# Shaping an antibody against the hydrogenase chaperone HypC/HupF

The starting design is an antibody Fv whose loops rest against the strands and nearby loops of the bacterial hydrogenase assembly chaperone HypC/HupF.

Target sequence: MCIAVPMKIVELNYPMAICEAKGVRREVNLMLLDESNVKVGDYVVVHVGTAIEVIREEEAKKIWELYEEIEALLEEG

Starting design: VH: QVQLVQSGAEVKKPGSSVKVSCKASGGTFSYSSFHWVRQAPGQGLEWIGRIAANPSYVNYNQKFKGRATITADKSTSTAYMELSSLRSEDTAVYYCARSSEPGSVILDYWGQGTLVTVSS VL: QIQLTQSPSSLSASVGDRVTITCSASSSVSSIYWYQQKPGKAPKAWIYYTSNLASGVPSRFSGSGSGTDYTLTISSLQPEDFATYYCQQISITTDTFGGGTKVEIK

Modelled complex:
Amino acid sequence: MCIAVPMKIVELNYPMAICEAKGVRREVNLMLLDESNVKVGDYVVVHVGTAIEVIREEEAKKIWELYEEIEALLEEG
Amino acid sequence: QVQLVQSGAEVKKPGSSVKVSCKASGGTFSYSSFHWVRQAPGQGLEWIGRIAANPSYVNYNQKFKGRATITADKSTSTAYMELSSLRSEDTAVYYCARSSEPGSVILDYWGQGTLVTVSS
Amino acid sequence: QIQLTQSPSSLSASVGDRVTITCSASSSVSSIYWYQQKPGKAPKAWIYYTSNLASGVPSRFSGSGSGTDYTLTISSLQPEDFATYYCQQISITTDTFGGGTKVEIK
Repeated sequence: MCIAVPMKIVELNYPMAICEAKGVRREVNLMLLDESNVKVGDYVVVHVGTAIEVIREEEAKKIWELYEEIEALLEEG
Repeated sequence: QVQLVQSGAEVKKPGSSVKVSCKASGGTFSYSSFHWVRQAPGQGLEWIGRIAANPSYVNYNQKFKGRATITADKSTSTAYMELSSLRSEDTAVYYCARSSEPGSVILDYWGQGTLVTVSS
Repeated sequence: QIQLTQSPSSLSASVGDRVTITCSASSSVSSIYWYQQKPGKAPKAWIYYTSNLASGVPSRFSGSGSGTDYTLTISSLQPEDFATYYCQQISITTDTFGGGTKVEIK
């Protein structure tokens, strides 16, 4: 099961982008998003190389905070 | 594990074309770009171009624009690079390369290389 | 189009020496990738995102840099390190390799 993760668009040549999260860069397919709704600096939810939704920066931060909490619990197990 | 197997060596005359294939096994073919890189004898690596996971998105080194054509066939998990109007300086080993993970930009997997010799 | 210039193009050094290879970009880039290639073999990914070592790469290797200037350093050269090292930059539109640096052991 692949988890959908928030990433920031750092380079864009629609329909493709380079996105970044936690120091990692990925090529991301934006074909599911309207070209008019994406720009460099936007945050997107990425699932298996494809962006499925544009989200706010604050929502991206909350999602990453949740993932970090889950990771910490698994390390204590 | 991804394995990239390229077509065999070719000997070509100047002015002709060559088409090199690169078949991927393992991993997810449609989630990573395929890159083509060549190396002339005794020389460095030279990027030719790439076809993205979205196969309508293809980028070329400007040096090869107009002569190189990169395509992919998802049903056979095979990428192709065709180079036309061959010259002796096109003699090189041609590599395909891709990443191990969806969207990764790191070229972890390389084909064995295809020697193309253009003899005058 | 960004160009990468590697220096030196070749060098010879003794086992145990500190070796530094440079990669200069014609305009600012966000990061550099390094590949090691031995004769007759395909390149191997060596350093990612400027400073991260690929799996299996010995800790004597390091990468650093920002903007236009990047380095690969081998702190104590070993016989198995002789190879050619290439830097690479990646953008959404094009990739570029440097000309390579051949490292020979005396």

Every structure and binding effect described here is computed, not measured. Numbering runs sequentially along each chain, with no antibody scheme applied.

Heavy-chain Ser33, Arg50 and Gly103 converge on target Glu27 through a hydrogen bond, a salt bridge and a backbone hydrogen bond, respectively. Heavy-chain Glu101 pairs with target Arg26, and heavy-chain Tyr31 and Pro102 rest on target Val48. Heavy-chain Ala52 and Tyr57 join light-chain Ile92 and Thr93 around target Asn13 and Met16, while light-chain Ser30 and Tyr49 meet target Arg25.

Each variant is built from, and compared with, the current lead: the best design so far.

## 1. Light-chain p.Ser30Arg

What does arginine do in place of this CDR-L1 serine? Computed binding goes down. The serine hydrogen-bonds to target Arg25. Arginine lies against target Val10 and Arg25, but gives up that bond and brings positive charges together, which probably outweighs the added packing.

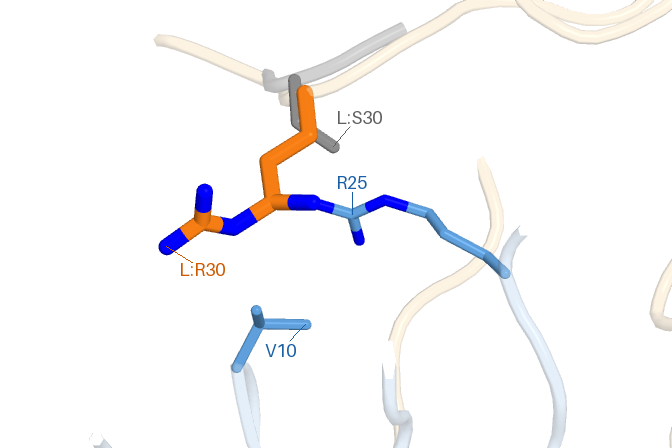
Light-chain p.Ser30Arg is shown with the old side chain gray, the new one orange, and target Val10 and Arg25 blue. These views use one predicted model apiece and draw its polar contacts as dashes; the text goes by what most predictions agree on, which may be fewer bonds.

## 2. Heavy-chain p.Tyr57Leu

How does leucine compare with tyrosine here in CDR-H2? The replacement is predicted to be harmful. Tyrosine hydrogen-bonds to target Asn13 and rests against both it and Met16, whereas leucine keeps only Met16. Heavy-chain Ala52 also loses target Met16. New contacts, from heavy-chain Asn54 to target Asn29 and heavy-chain Pro55 to target Met16 and Asn29, apparently fail to compensate.

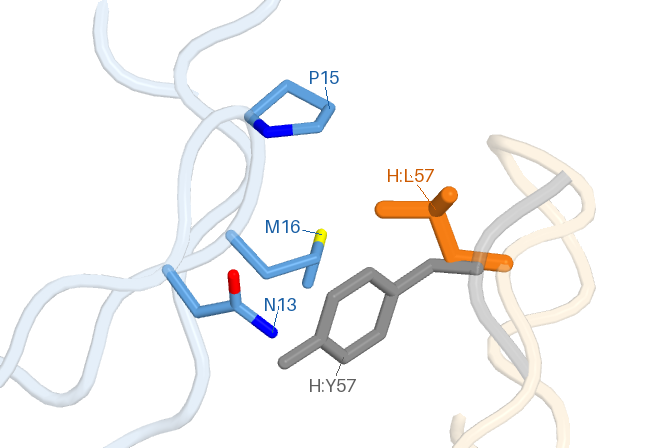
Heavy-chain p.Tyr57Leu appears with target Asn13, Pro15 and Met16.

## 3. Heavy-chain p.Ala52Ile

What happens when this CDR-H2 alanine becomes isoleucine? Computed binding falls. Alanine sits against target Met16, and a larger, branched side chain may crowd that spot. The variant cannot be placed reliably on the target, so crowding remains an inference.

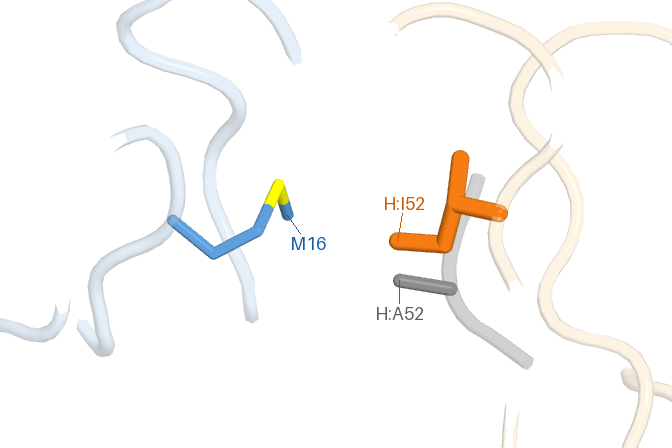
Heavy-chain p.Ala52Ile is drawn beside target Met16.

## 4. Light-chain p.Ile92Ser

How does serine fare at this CDR-L3 position? It is predicted to be very harmful. Isoleucine nestles among target Glu11, Asn13, Met16, Ala17 and Ile18, and its backbone hydrogen-bonds to Glu11. The variant's pose is uncertain, but small, polar serine seems unlikely to cover that surface.

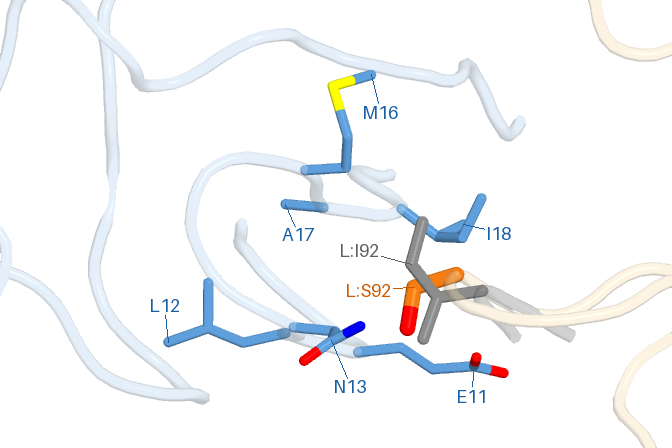
Light-chain p.Ile92Ser appears among target Glu11, Leu12, Asn13, Met16, Ala17 and Ile18.

## 5. Light-chain p.Ser91Asp

What is the effect of aspartate at the neighbouring position? Computed binding drops sharply. The serine only grazes target Glu11 and Ile18. A negative charge there could repel Glu11, although no dependable structure of the variant is available to show it.

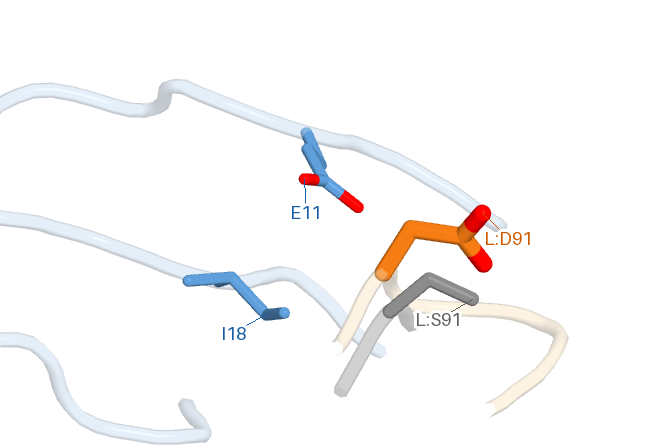
Light-chain p.Ser91Asp is shown near target Glu11 and Ile18.

## 6. Heavy-chain p.Asn54Ala and p.Ser56Asp, light-chain p.Tyr49Thr

What do these CDR-H2 and CDR-L2 replacements do together? Computed binding goes up, and all three enter the current lead.

Heavy-chain Ala54 keeps asparagine's faint contact with target Met16, Asn29 and Met31, but not Pro15. Heavy-chain position 56 has no lasting target contact before or after. Light-chain Thr49 gives up tyrosine's packing against target Arg25 and just brushes Gly23 and Val24. These contacts do not explain the gain, and no single replacement can take the credit.

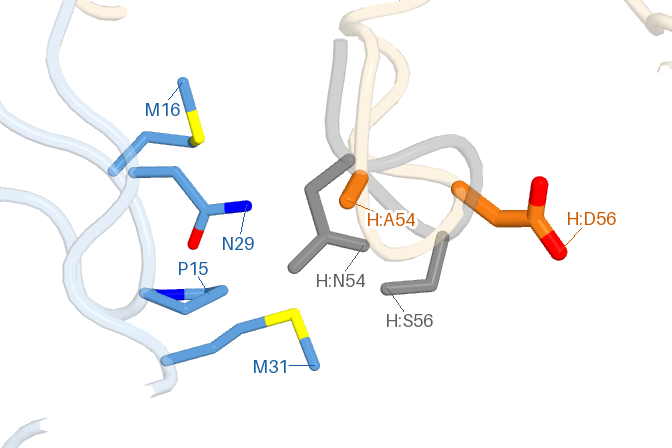
Heavy-chain p.Asn54Ala and p.Ser56Asp appear with target Pro15, Met16, Asn29 and Met31.

## 7. Heavy-chain p.Ser33Thr, light-chain p.Thr49Leu and p.Ser91Ile

How does this combination compare with the current lead? It is predicted to be strongly harmful. In the lead, heavy-chain Ser33 hydrogen-bonds to target Glu27, light-chain Thr49 skims target Gly23 and Val24, and light-chain Ser91 skims target Glu11 and Ile18. Each replacement adds bulk, so crowding is plausible, but the variant's placement is unreliable and the effects cannot be separated.

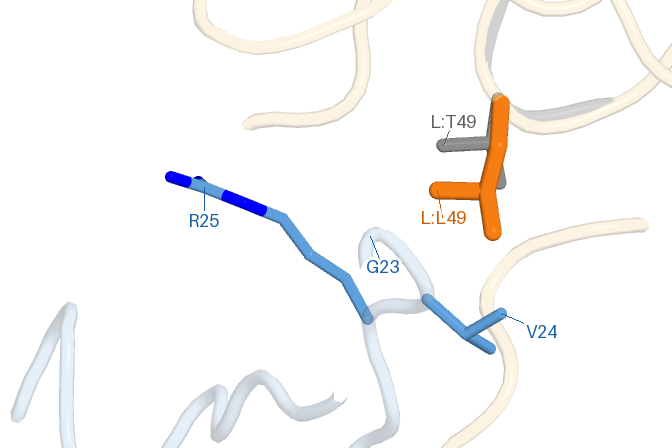
Light-chain p.Thr49Leu is laid onto the earlier design's pose beside target Gly23, Val24 and Arg25.

## 8. Light-chain p.Ser31Asp

What does aspartate do at this CDR-L1 position? Computed binding stays about level, and the lead keeps serine. A glancing contact with target Arg25 becomes a salt bridge. The cost of drawing water away from the charged groups may cancel their attraction.

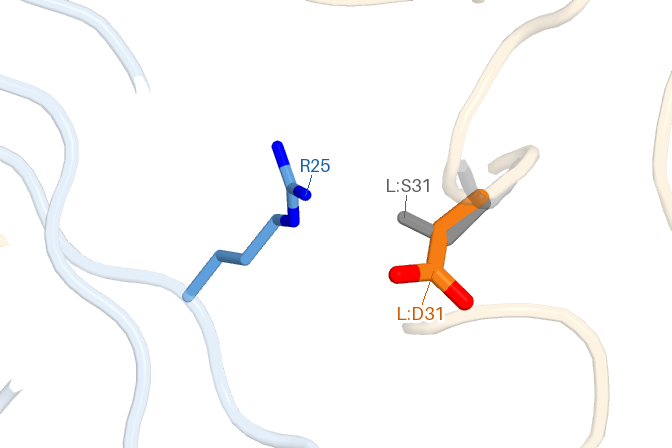
Light-chain p.Ser31Asp is drawn with target Arg25.

## 9. Heavy-chain p.Ser104Asp, light-chain p.Thr49Tyr and p.Asn52Lys

What follows from these changes to CDR-H3 and CDR-L2? Computed binding goes down.

Heavy-chain Asp104 grazes target Arg25 as well as the Arg26 that serine grazes. The restored light-chain Tyr49 goes beyond threonine's faint contacts, resting on target Val24 and hydrogen-bonding to the Arg25 backbone. Light-chain position 52 still lacks a consistent target contact. Meanwhile, heavy-chain Glu101 loses its salt bridge to target Arg26, a possible cause that cannot be traced to one replacement.

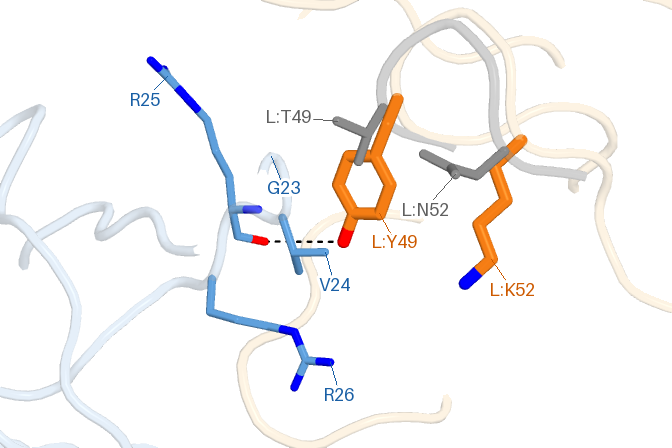
Light-chain p.Thr49Tyr and p.Asn52Lys appear with target Gly23, Val24, Arg25 and Arg26.

## 10. Heavy-chain p.Ser33Tyr and p.Pro55Asp, light-chain p.Thr49Leu

How does the design respond to this set? Computed binding falls steeply, and no trustworthy pose emerges. Tyrosine may be too large to reproduce the hydrogen bond from heavy-chain Ser33 to target Glu27. Heavy-chain Pro55, lightly touching target Met31, and light-chain Thr49, lightly touching target Gly23 and Val24, change too, so the blame stays unassigned.

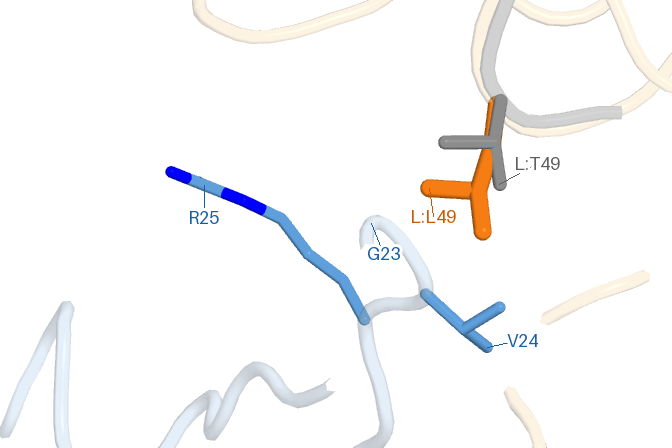
Light-chain p.Thr49Leu is superimposed on the earlier design's pose with target Gly23, Val24 and Arg25.

## 11. Heavy-chain p.Ala53Val

What does valine do in place of this CDR-H2 alanine? It is predicted to be helpful and joins the current lead. Neither side chain holds a contact with the target, but nearby heavy-chain Pro55 now settles against target Met16 and Asn29. Valine may act indirectly, by adjusting the loop's shape.

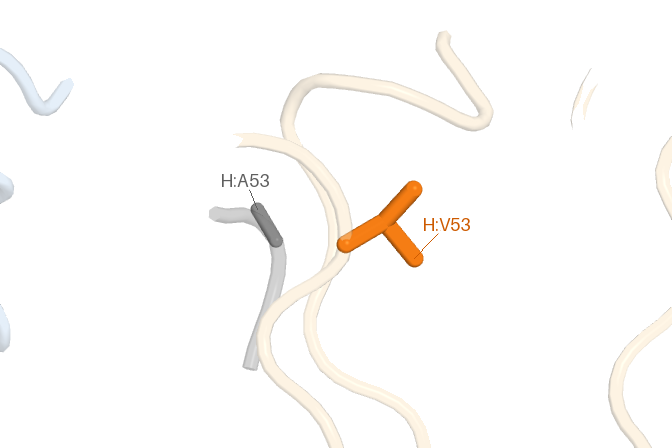
Heavy-chain p.Ala53Val is shown with no target residue close enough to draw.

## 12. Heavy-chain p.Ser33Lys

How does lysine fare at this CDR-H1 position? Computed binding goes down by a wide margin. Serine's hydrogen bond to target Glu27 gives way to packing and a salt bridge, which look favorable on their own. However, heavy-chain Arg50 already pairs with that glutamate, so another long, positive side chain may bring crowding and repulsion.

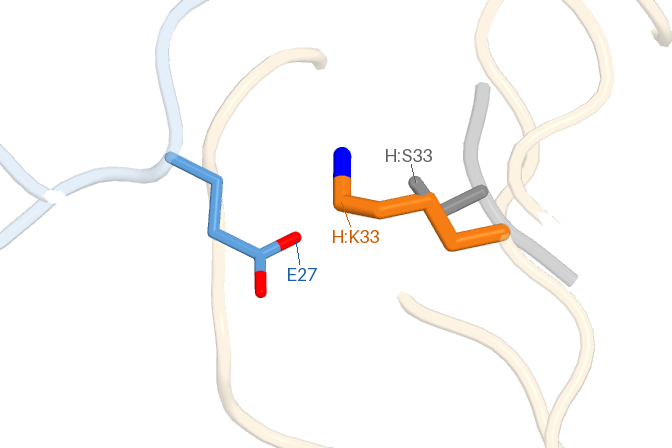
Heavy-chain p.Ser33Lys is drawn beside target Glu27.

## 13. Heavy-chain p.Ala52Lys

What about lysine at this position in CDR-H2? The replacement is predicted to be very harmful. Like alanine, lysine lies against target Met16, but heavy-chain Tyr31 loses its contact with target Val48, and heavy-chain Val105 with target Arg26. Taken with the isoleucine result, this suggests room for only a small side chain.

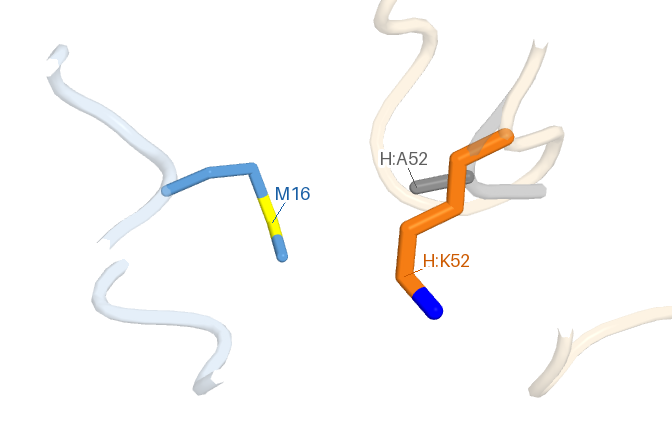
Heavy-chain p.Ala52Lys appears next to target Met16.

## 14. Heavy-chain p.Pro55Ala

What happens when this CDR-H2 proline becomes alanine? The change is predicted to be harmless but brings no gain, so proline stays. Proline covers target Met16, Asn29 and Met31. Alanine retains the methionines, which suggests that the Asn29 contact is dispensable.

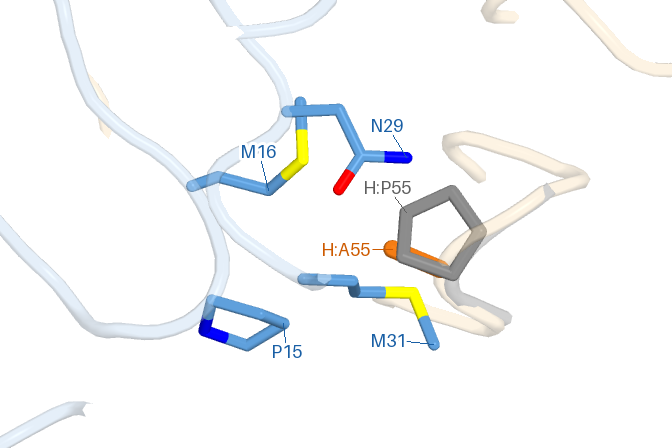
Heavy-chain p.Pro55Ala is shown with target Pro15, Met16, Asn29 and Met31.

## 15. Light-chain p.Ile92Asn

How does asparagine compare with isoleucine in CDR-L3? Computed binding is far lower. The backbone hydrogen bond to target Glu11 survives, as does packing against Glu11 and Ile18, and Leu12 is newly contacted. Target Asn13, Met16 and Ala17 are lost. Since asparagine is closer to isoleucine's size than serine is, nonpolar character and shape both seem to matter.

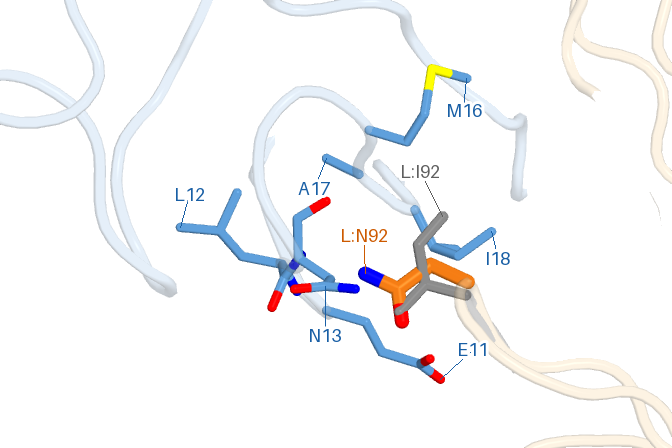
Light-chain p.Ile92Asn appears among target Glu11, Leu12, Asn13, Met16, Ala17 and Ile18.

## 16. Heavy-chain p.Tyr31Thr

What does threonine do in place of this CDR-H1 tyrosine? Computed binding hardly moves, and the lead is unchanged. The ring's contact with target Val48 disappears, along with that between heavy-chain Val105 and target Arg26. Both appear to contribute little, so their loss alone probably does not explain heavy-chain p.Ala52Lys.

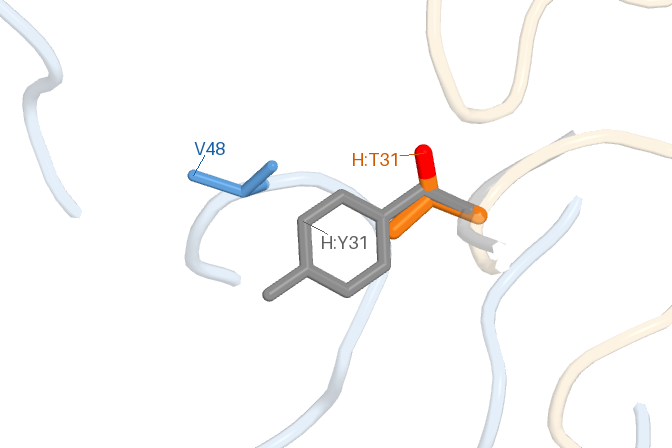
Heavy-chain p.Tyr31Thr is drawn near target Val48.

## 17. Heavy-chain p.Ser32Tyr

What does tyrosine do in place of the adjacent serine? Computed binding rises, and the variant becomes the current lead. Neither residue consistently meets the target, so direct contacts offer no explanation. The ring might steady CDR-H1 beside heavy-chain Ser33.

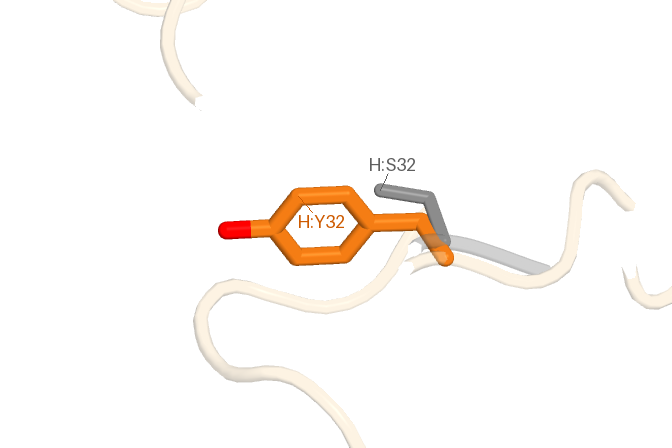
Heavy-chain p.Ser32Tyr is shown with no target residue within drawing range.

## The resulting design and what the target wants

Variant 17 is the best overall, with computed binding far above the start. It carries heavy-chain p.Ser32Tyr, p.Ala53Val, p.Asn54Ala and p.Ser56Asp, plus light-chain p.Tyr49Thr, and its interface is predicted with confidence.

Final design: VH: QVQLVQSGAEVKKPGSSVKVSCKASGGTFSYYSFHWVRQAPGQGLEWIGRIAVAPDYVNYNQKFKGRATITADKSTSTAYMELSSLRSEDTAVYYCARSSEPGSVILDYWGQGTLVTVSS VL: QIQLTQSPSSLSASVGDRVTITCSASSSVSSIYWYQQKPGKAPKAWIYTTSNLASGVPSRFSGSGSGTDYTLTISSLQPEDFATYYCQQISITTDTFGGGTKVEIK

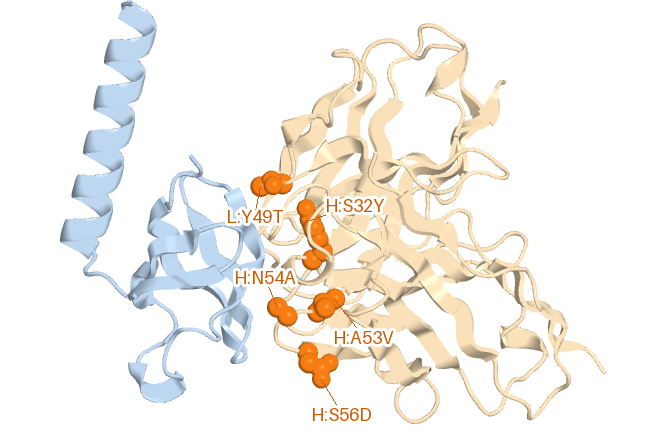
The final complex shows the target in pale blue and the binder in pale orange, with side chains that differ from the start as orange spheres.

The predictions favor a branched, nonpolar side chain at light-chain 92, spread over the target surface from Glu11 to Ile18. Around target Asn13 and Met16, they favor a small residue at heavy-chain 52 and a hydrogen-bonding aromatic at heavy-chain 57, while heavy-chain 55 accepts proline or alanine.

At target Glu27, the favored arrangement is small, polar heavy-chain Ser33 alongside heavy-chain Arg50 and the Gly103 backbone, with heavy-chain Glu101 paired to target Arg26. Of these, only the serine is tested by replacement.

The predictions argue against polar residues at light-chain 92, bulk at heavy-chain 33 or 52, arginine at light-chain 30 facing target Arg25, and aspartate at light-chain 91 near target Glu11. An added salt bridge does not by itself raise computed binding. What the predictions favor is keeping the central contacts intact while tuning nearby loop positions, as with heavy-chain Tyr32 and Val53.